The target is DNA-directed RNA polymerase subunit Rpo6 from Thermoprotei.

Target sequence: MKDNIISHIKKAEVRYGPLRLTRYEKARIIAARALQLDLGAIPLIDVSKLPKDPVEIAKEELRSGVLPFTLIRRLPNGNEEMIPVAKLIELEKKLFGFVEF

Starting nanobody, numbered sequentially like the target: QVQLVETGGGSVQAGDSLTLSCAASERISSFDRMGWYRQVPGKEREPVAALDRNGGVINYADSVEGRFTISRDNAKNTMYLRMSSLKPEDTAVYYCAAIIDLGGGIGIIYWGQGTQVTVSS

All structures here, and every verdict on whether an edit strengthens, weakens or preserves binding, are computed rather than measured.

## G103R+G107F

In the binder's CDR3 loop, G103 grazes target Y24 and R28, while G107 pairs its backbone with target I72. Does the G103R+G107F mutant hold the target more tightly?

Seemingly not; its predicted grip loosens greatly. The model cannot place it reliably, so contacts offer no explanation and neither edit can be singled out. The starting nanobody remains the parent sequence, the best design so far.

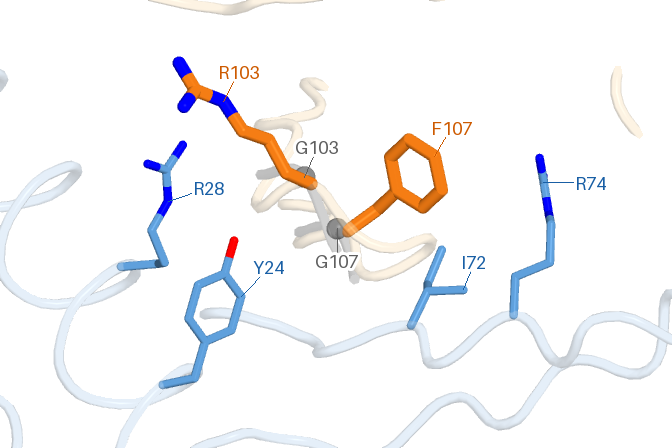
G103R+G107F near target Y24, R28, I72 and R74, with old side chains gray, new ones orange and target residues blue. In every panel, a dashed line is a polar contact in that particular model; some don't hold up in repeat predictions, and the text doesn't count them.

## G103N+I109T

Binder G103 skims target Y24 and R28, and I109 bonds to the backbone of target T70 while resting against T70, I72 and M82. Is G103N+I109T expected to keep, gain or lose binding?

It is likely to lose binding. The nanobody shifts: T109 bonds to target P68's backbone and to T70, while N103 only brushes R28 and A32. Lost nonpolar contact with I72 and M82 may contribute.

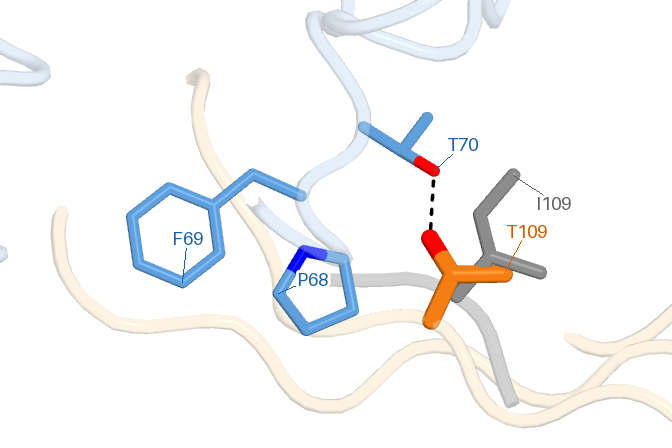
I109T near target P68, F69 and T70, with the old binder overlaid on the new pose.

## I108W+I109Q

Binder I108 leans on target F69, and I109 covers target T70, I72 and M82. True or false: compared with the parent sequence, I108W+I109Q changes binding very little?

False; predicted binding deteriorates. No dependable placement emerges, so a bulky ring beside a polar amide is only a suspected mismatch for this largely nonpolar surface.

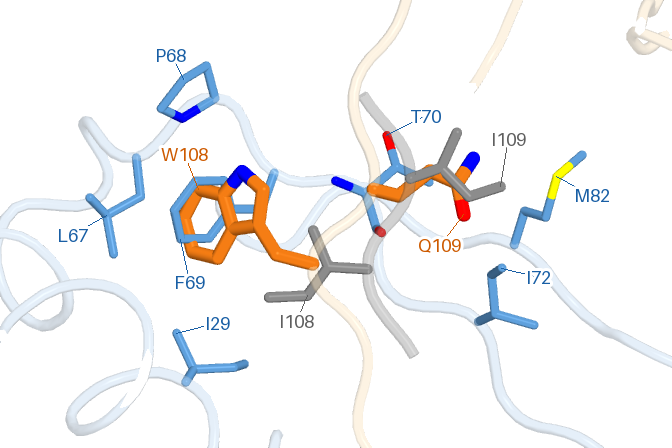
I108W+I109Q overlaid on the earlier pose, near target I29, F69, T70, I72 and M82.

## D101N+I106T

Binder D101 just reaches target R74, while I106 lies against Y24, E25 and R28 on a target helix. Does D101N+I106T cost us any binding?

Yes, the prediction is a loss. The mutant's position is uncertain, though the smaller, more polar threonine could plausibly cover that helix less well.

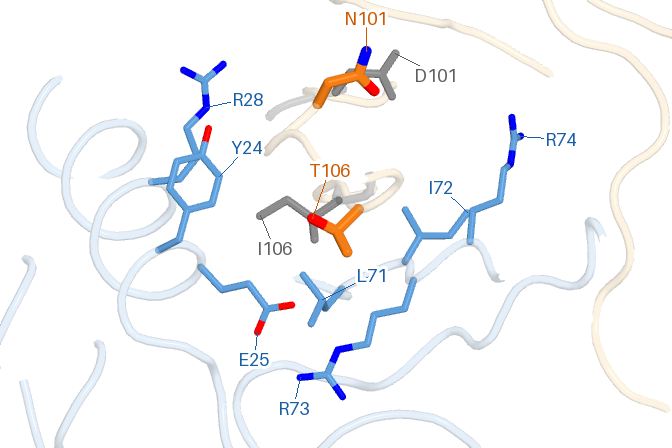
D101N+I106T near target Y24, E25, R28 and R74.

## I108L+I109A

Binder I108 touches target F69, and I109 spans target T70, I72 and M82. Does the I108L+I109A mutant grip more tightly?

Seemingly yes, by a large predicted margin, and it becomes the parent sequence. L108 reaches target I29 and L71 as well as F69, while A109 keeps the T70 backbone bond and touches I72. Leucine branches farther from the backbone and may fit deeper, with alanine easing crowding nearby, but their contributions cannot be separated.

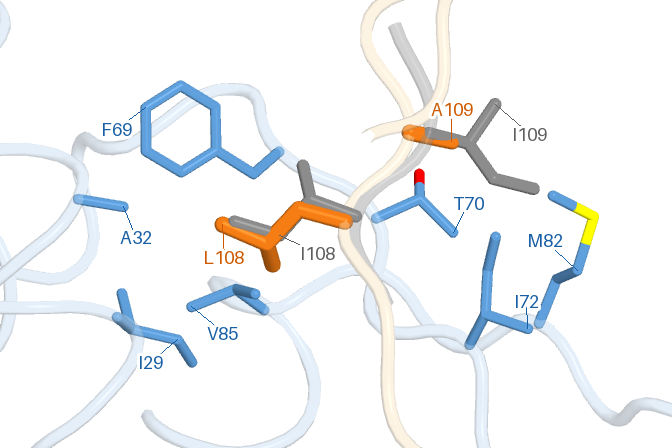
I108L+I109A near target I29, F69, T70, I72 and M82.

## L108Q+Y110K

Binder L108 nestles among target I29, F69 and L71, while Y110 hydrogen-bonds to target Q36 and leans on F69. Should we expect L108Q+Y110K to keep, gain or lose binding?

Expect a large loss. The nanobody sits differently, with Q108 bonding to Q36 and touching F69, and K110 finding no lasting partner. Polar side chains probably serve this greasy patch poorly.

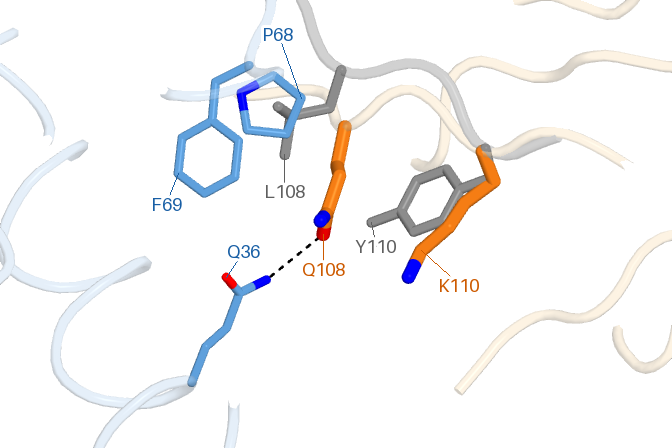
L108Q+Y110K near target Q36, P68 and F69, with the old binder overlaid on the new pose.

## I100E

Binder I100, in CDR3, has no consistent contact with the target. True or false: I100E makes little difference to binding?

False; predicted binding improves, and the edit joins the parent sequence. E100 merely grazes target A32, which does not explain the gain. Perhaps a charged residue suits a position with little to bury.

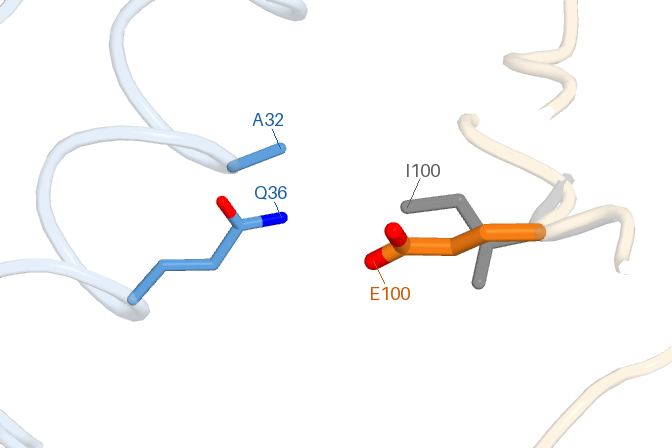
I100E near target A32 and Q36.

## D101E+G107D

Binder D101 now forms a salt bridge with target R74, and G107 pairs with the backbone of target I72. Is there a cost to D101E+G107D?

Yes, modelled binding drops. D107 keeps the backbone bond, touches I72 and takes over the R74 bridge, which E101 gives up. It also sits near target E80, and binder I106 loses target R28. Repulsion between the acids may outweigh the new contacts.

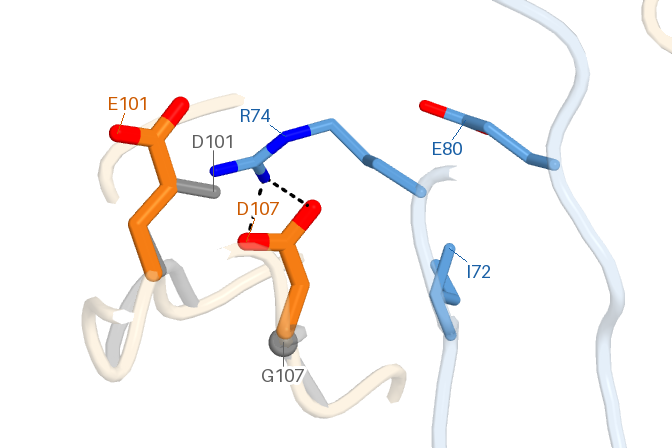
D101E+G107D near target I72, R74 and E80.

## L108I+Y110I

Binder L108 contacts target I29 and F69, while Y110 engages target Q36 and F69. Does the L108I+Y110I mutant hold on more firmly?

Seemingly not; its computed grip loosens. Both isoleucines touch F69, but the I29 contact and Q36 hydrogen bond disappear. Being nonpolar appears insufficient here without the right shape or a hydrogen-bonding group.

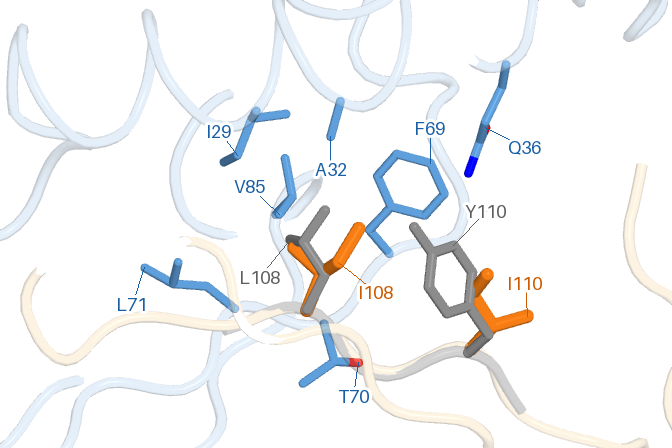
L108I+Y110I near target I29, Q36 and F69.

## L108I+A109L

Binder L108 meets target I29 and F69, and A109 touches target I72 while bonding to T70's backbone. Is L108I+A109L likely to keep, gain or lose binding?

It is likely to lose a great deal. L109 covers T70, I72 and M82, but I108 misses I29. In the binder's framework, Y37 and W111 lose target M82, and Q1 loses its bond to target I42. The larger residue at 109 may gain contacts at its neighbors' expense.

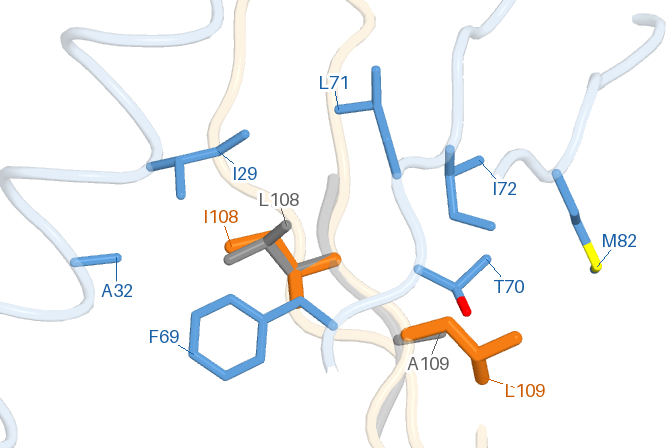
L108I+A109L near target I29, F69, T70, I72 and M82.

## D101Y

Binder D101 pairs its negative charge with target R74. True or false: D101Y leaves binding much as it is?

True, as modelled, and the parent sequence stays. Y101 lies against R74 and hydrogen-bonds to target E80, while binder Q1 loses its bond to target I42. The new contacts may roughly repay the lost ones.

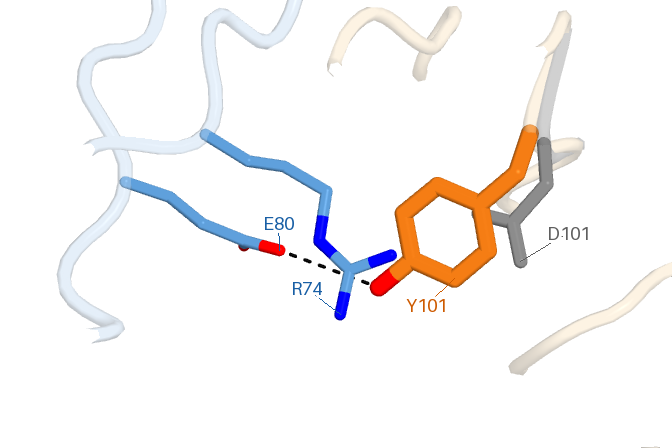
D101Y near target R74 and E80.

## D101F

Does D101F, at the binder aspartate that bridges to target R74, cost us anything?

No; predicted binding holds, though without a gain to carry forward. F101 rests against R74 with no hydroxyl to offer E80. An aromatic face beside the arginine seems about as useful as the salt bridge.

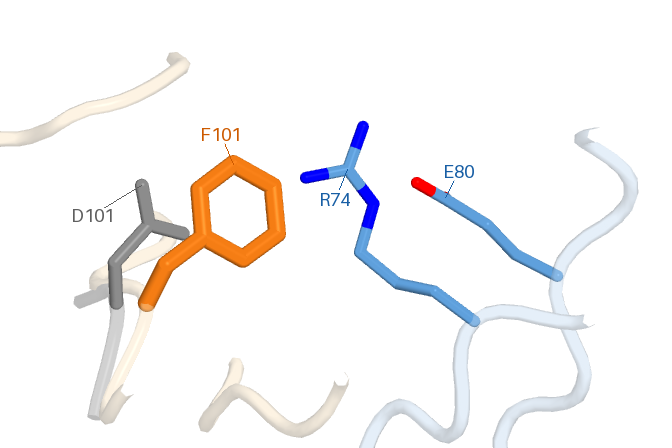
D101F near target R74 and E80.

## R33F

Binder R33, in CDR1, forms a salt bridge with target E80 but also lies near the like-charged target R74. Does the R33F mutant bind more tightly?

Seemingly not; its predicted hold weakens sharply. F33 makes no lasting target contact. This single edit suggests that the E80 bridge is worth more than relief from the nearby positive charge.

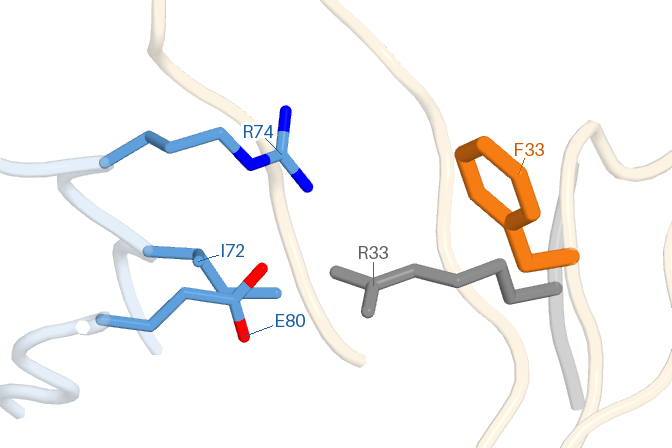
R33F near target I72, R74 and E80.

## I99D+A109S

Binder I99 and A109 both touch target I72, and A109 also bonds to target T70's backbone. What is expected of I99D+A109S: a gain, a loss or no change?

A loss is likely. D99 still touches I72, but S109 leaves it for T70, keeping the backbone bond, and binder Y37 and W111 lose target M82. Polar groups may be unwelcome on this nonpolar face of the target's strands.

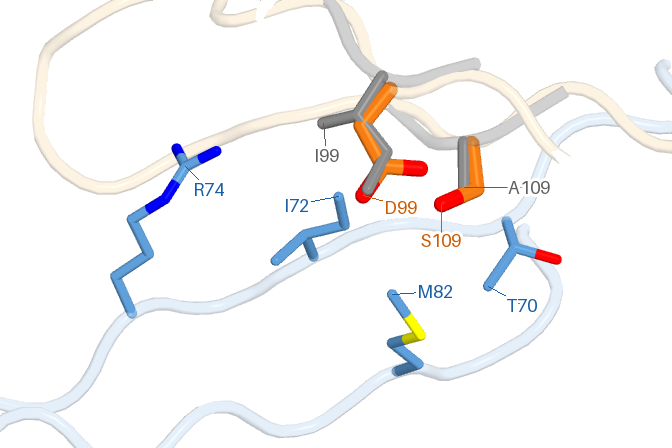
I99D+A109S near target T70, I72 and M82.

## G103K+G107F

Binder G103 lightly touches target Y24 and R28, and G107 pairs with target I72's backbone. True or false: G103K+G107F hardly changes binding?

False; computed binding improves, giving a new parent sequence. K103 bonds through its backbone to Y24 and lies along R28. F107 keeps the backbone pairing and covers I72 and R74, although binder A109 loses I72. Both edits add contact surface, which probably helps. The contrast with G103R+G107F could reflect lysine versus arginine, or the edits acquired since.

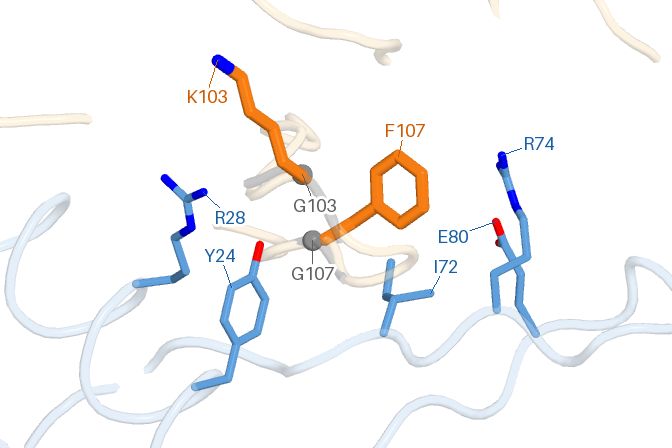
G103K+G107F near target Y24, R28, I72 and R74.

## I106T+L108I

Binder I106 rests against target Y24, E25 and R28, and L108 against target I29 and F69. Do we pay for I106T+L108I in binding?

Yes, heavily, according to the prediction. I108 retains both partners, but T106 only brushes target E25, L71 and I72. Lost cover on the helix is the likelier cause, though neither edit is tested alone.

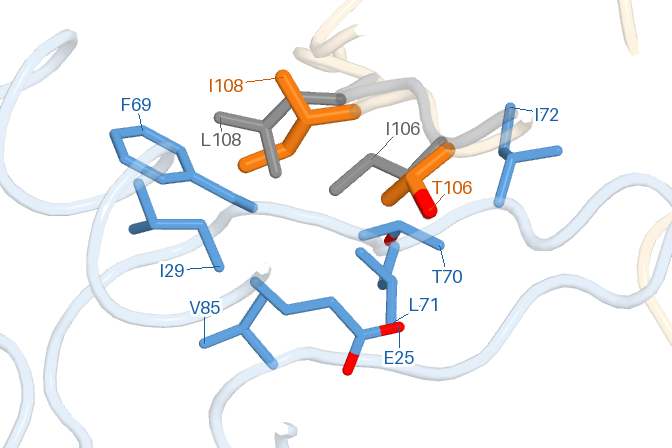
I106T+L108I near target E25, I29, F69, L71 and I72.

## L102F+Y110W

Binder L102 touches target R28 and I29, with a backbone bond to R28, while Y110 engages target Q36 and F69. Does the L102F+Y110W mutant have a firmer grip?

Seemingly not; the modelled grip is far weaker. F102 keeps those contacts and adds a backbone bond to target Y24, while W110 keeps F69 but loses Q36. Despite new contacts elsewhere, binder R33, I99 and K103 lose target E80, I72 and Y24 respectively. The larger rings may unsettle the wider fit.

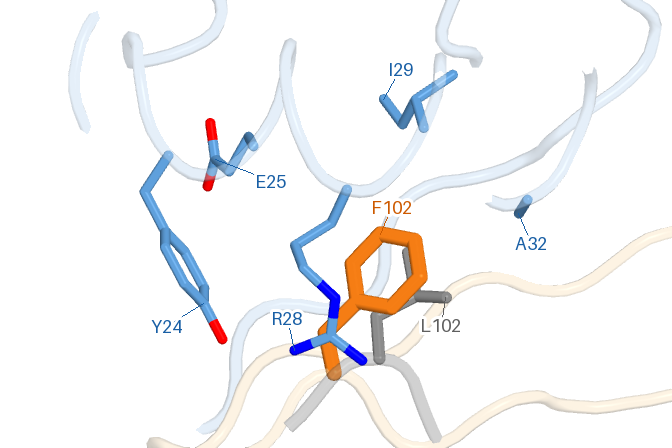
L102F near target Y24, R28 and I29.

## A109S

Binder A109 now holds only its backbone bond to target T70. Is A109S expected to keep, gain or lose binding?

A large loss is expected. With no trustworthy placement, contacts cannot say why. One possibility is that the added hydroxyl is costly to bury beside target I72 and M82.

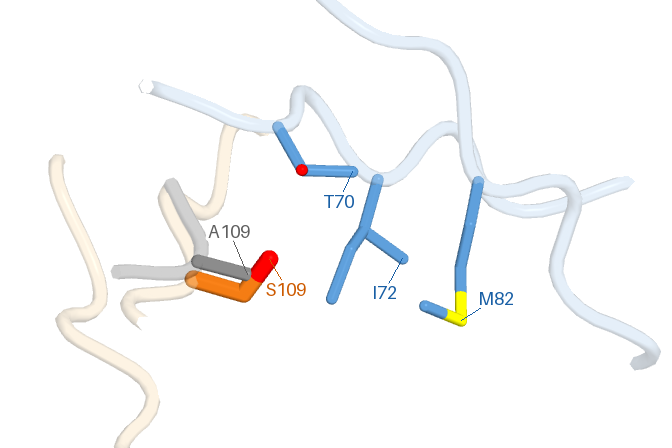
A109S near target T70, I72 and M82.

## R33E

Binder R33 sits between the attraction of target E80 and the repulsion of target R74. True or false: R33E has little effect on binding?

False; predicted binding declines. E33 bridges to R74 instead of E80. Binder R45 gains target M82 and A109 regains target I72, but F107's ring loses I72. As with R33F, giving up the E80 bridge appears costly, even with a substitute.

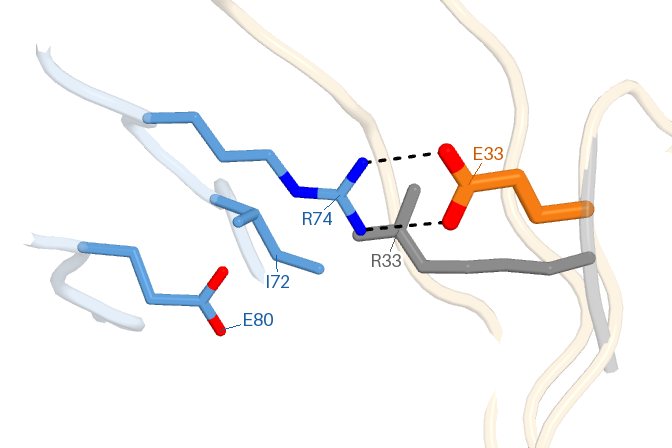
R33E near target I72, R74 and E80.

## What does this target want from a binder?

The best design carries I100E+G103K+G107F+I108L+I109A. It is predicted to bind far better than the start, with a confidently modelled interface.

Final sequence: QVQLVETGGGSVQAGDSLTLSCAASERISSFDRMGWYRQVPGKEREPVAALDRNGGVINYADSVEGRFTISRDNAKNTMYLRMSSLKPEDTAVYYCAAIEDLKGGIFLAYWGQGTQVTVSS

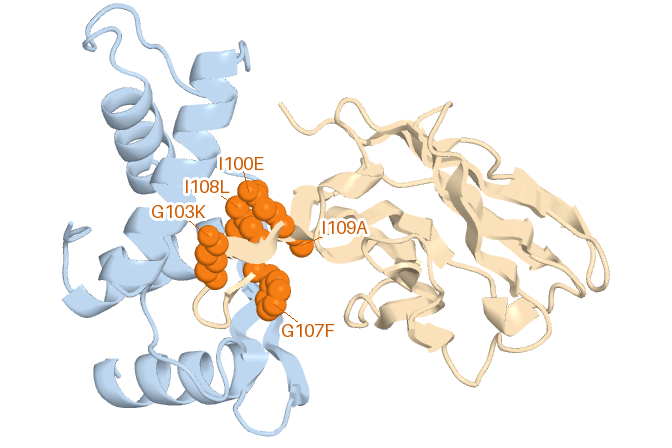
The final complex, with the target pale blue, the binder pale orange and side chains that differ from the start as orange spheres.

The predictions favor a CDR3 that runs along the target's strand, with binder positions 105, 107 and 109 making backbone bonds to target R74, I72 and T70. Its side chains then cover the neighboring surface: L102 and I106 on the helix around target R28, L108 against target I29 and F69, and Y110 on F69 with its bond to target Q36. Binder Y37 and W111 add framework contact with target M82.

The models prefer a small, nonpolar alanine at binder position 109, arginine at 33 for target E80, and glutamate over isoleucine at 100. Lysine at 103 and phenylalanine at 107 are favored as a pair in this background, while 101 accepts aspartate or an aromatic ring.

They disfavor serine at 109 and phenylalanine or glutamate at 33. On the weaker evidence of paired edits, they also discourage polar replacements at 99, 106 and 108, an acid at 107, a return to isoleucine at 108, and replacing L102 or Y110.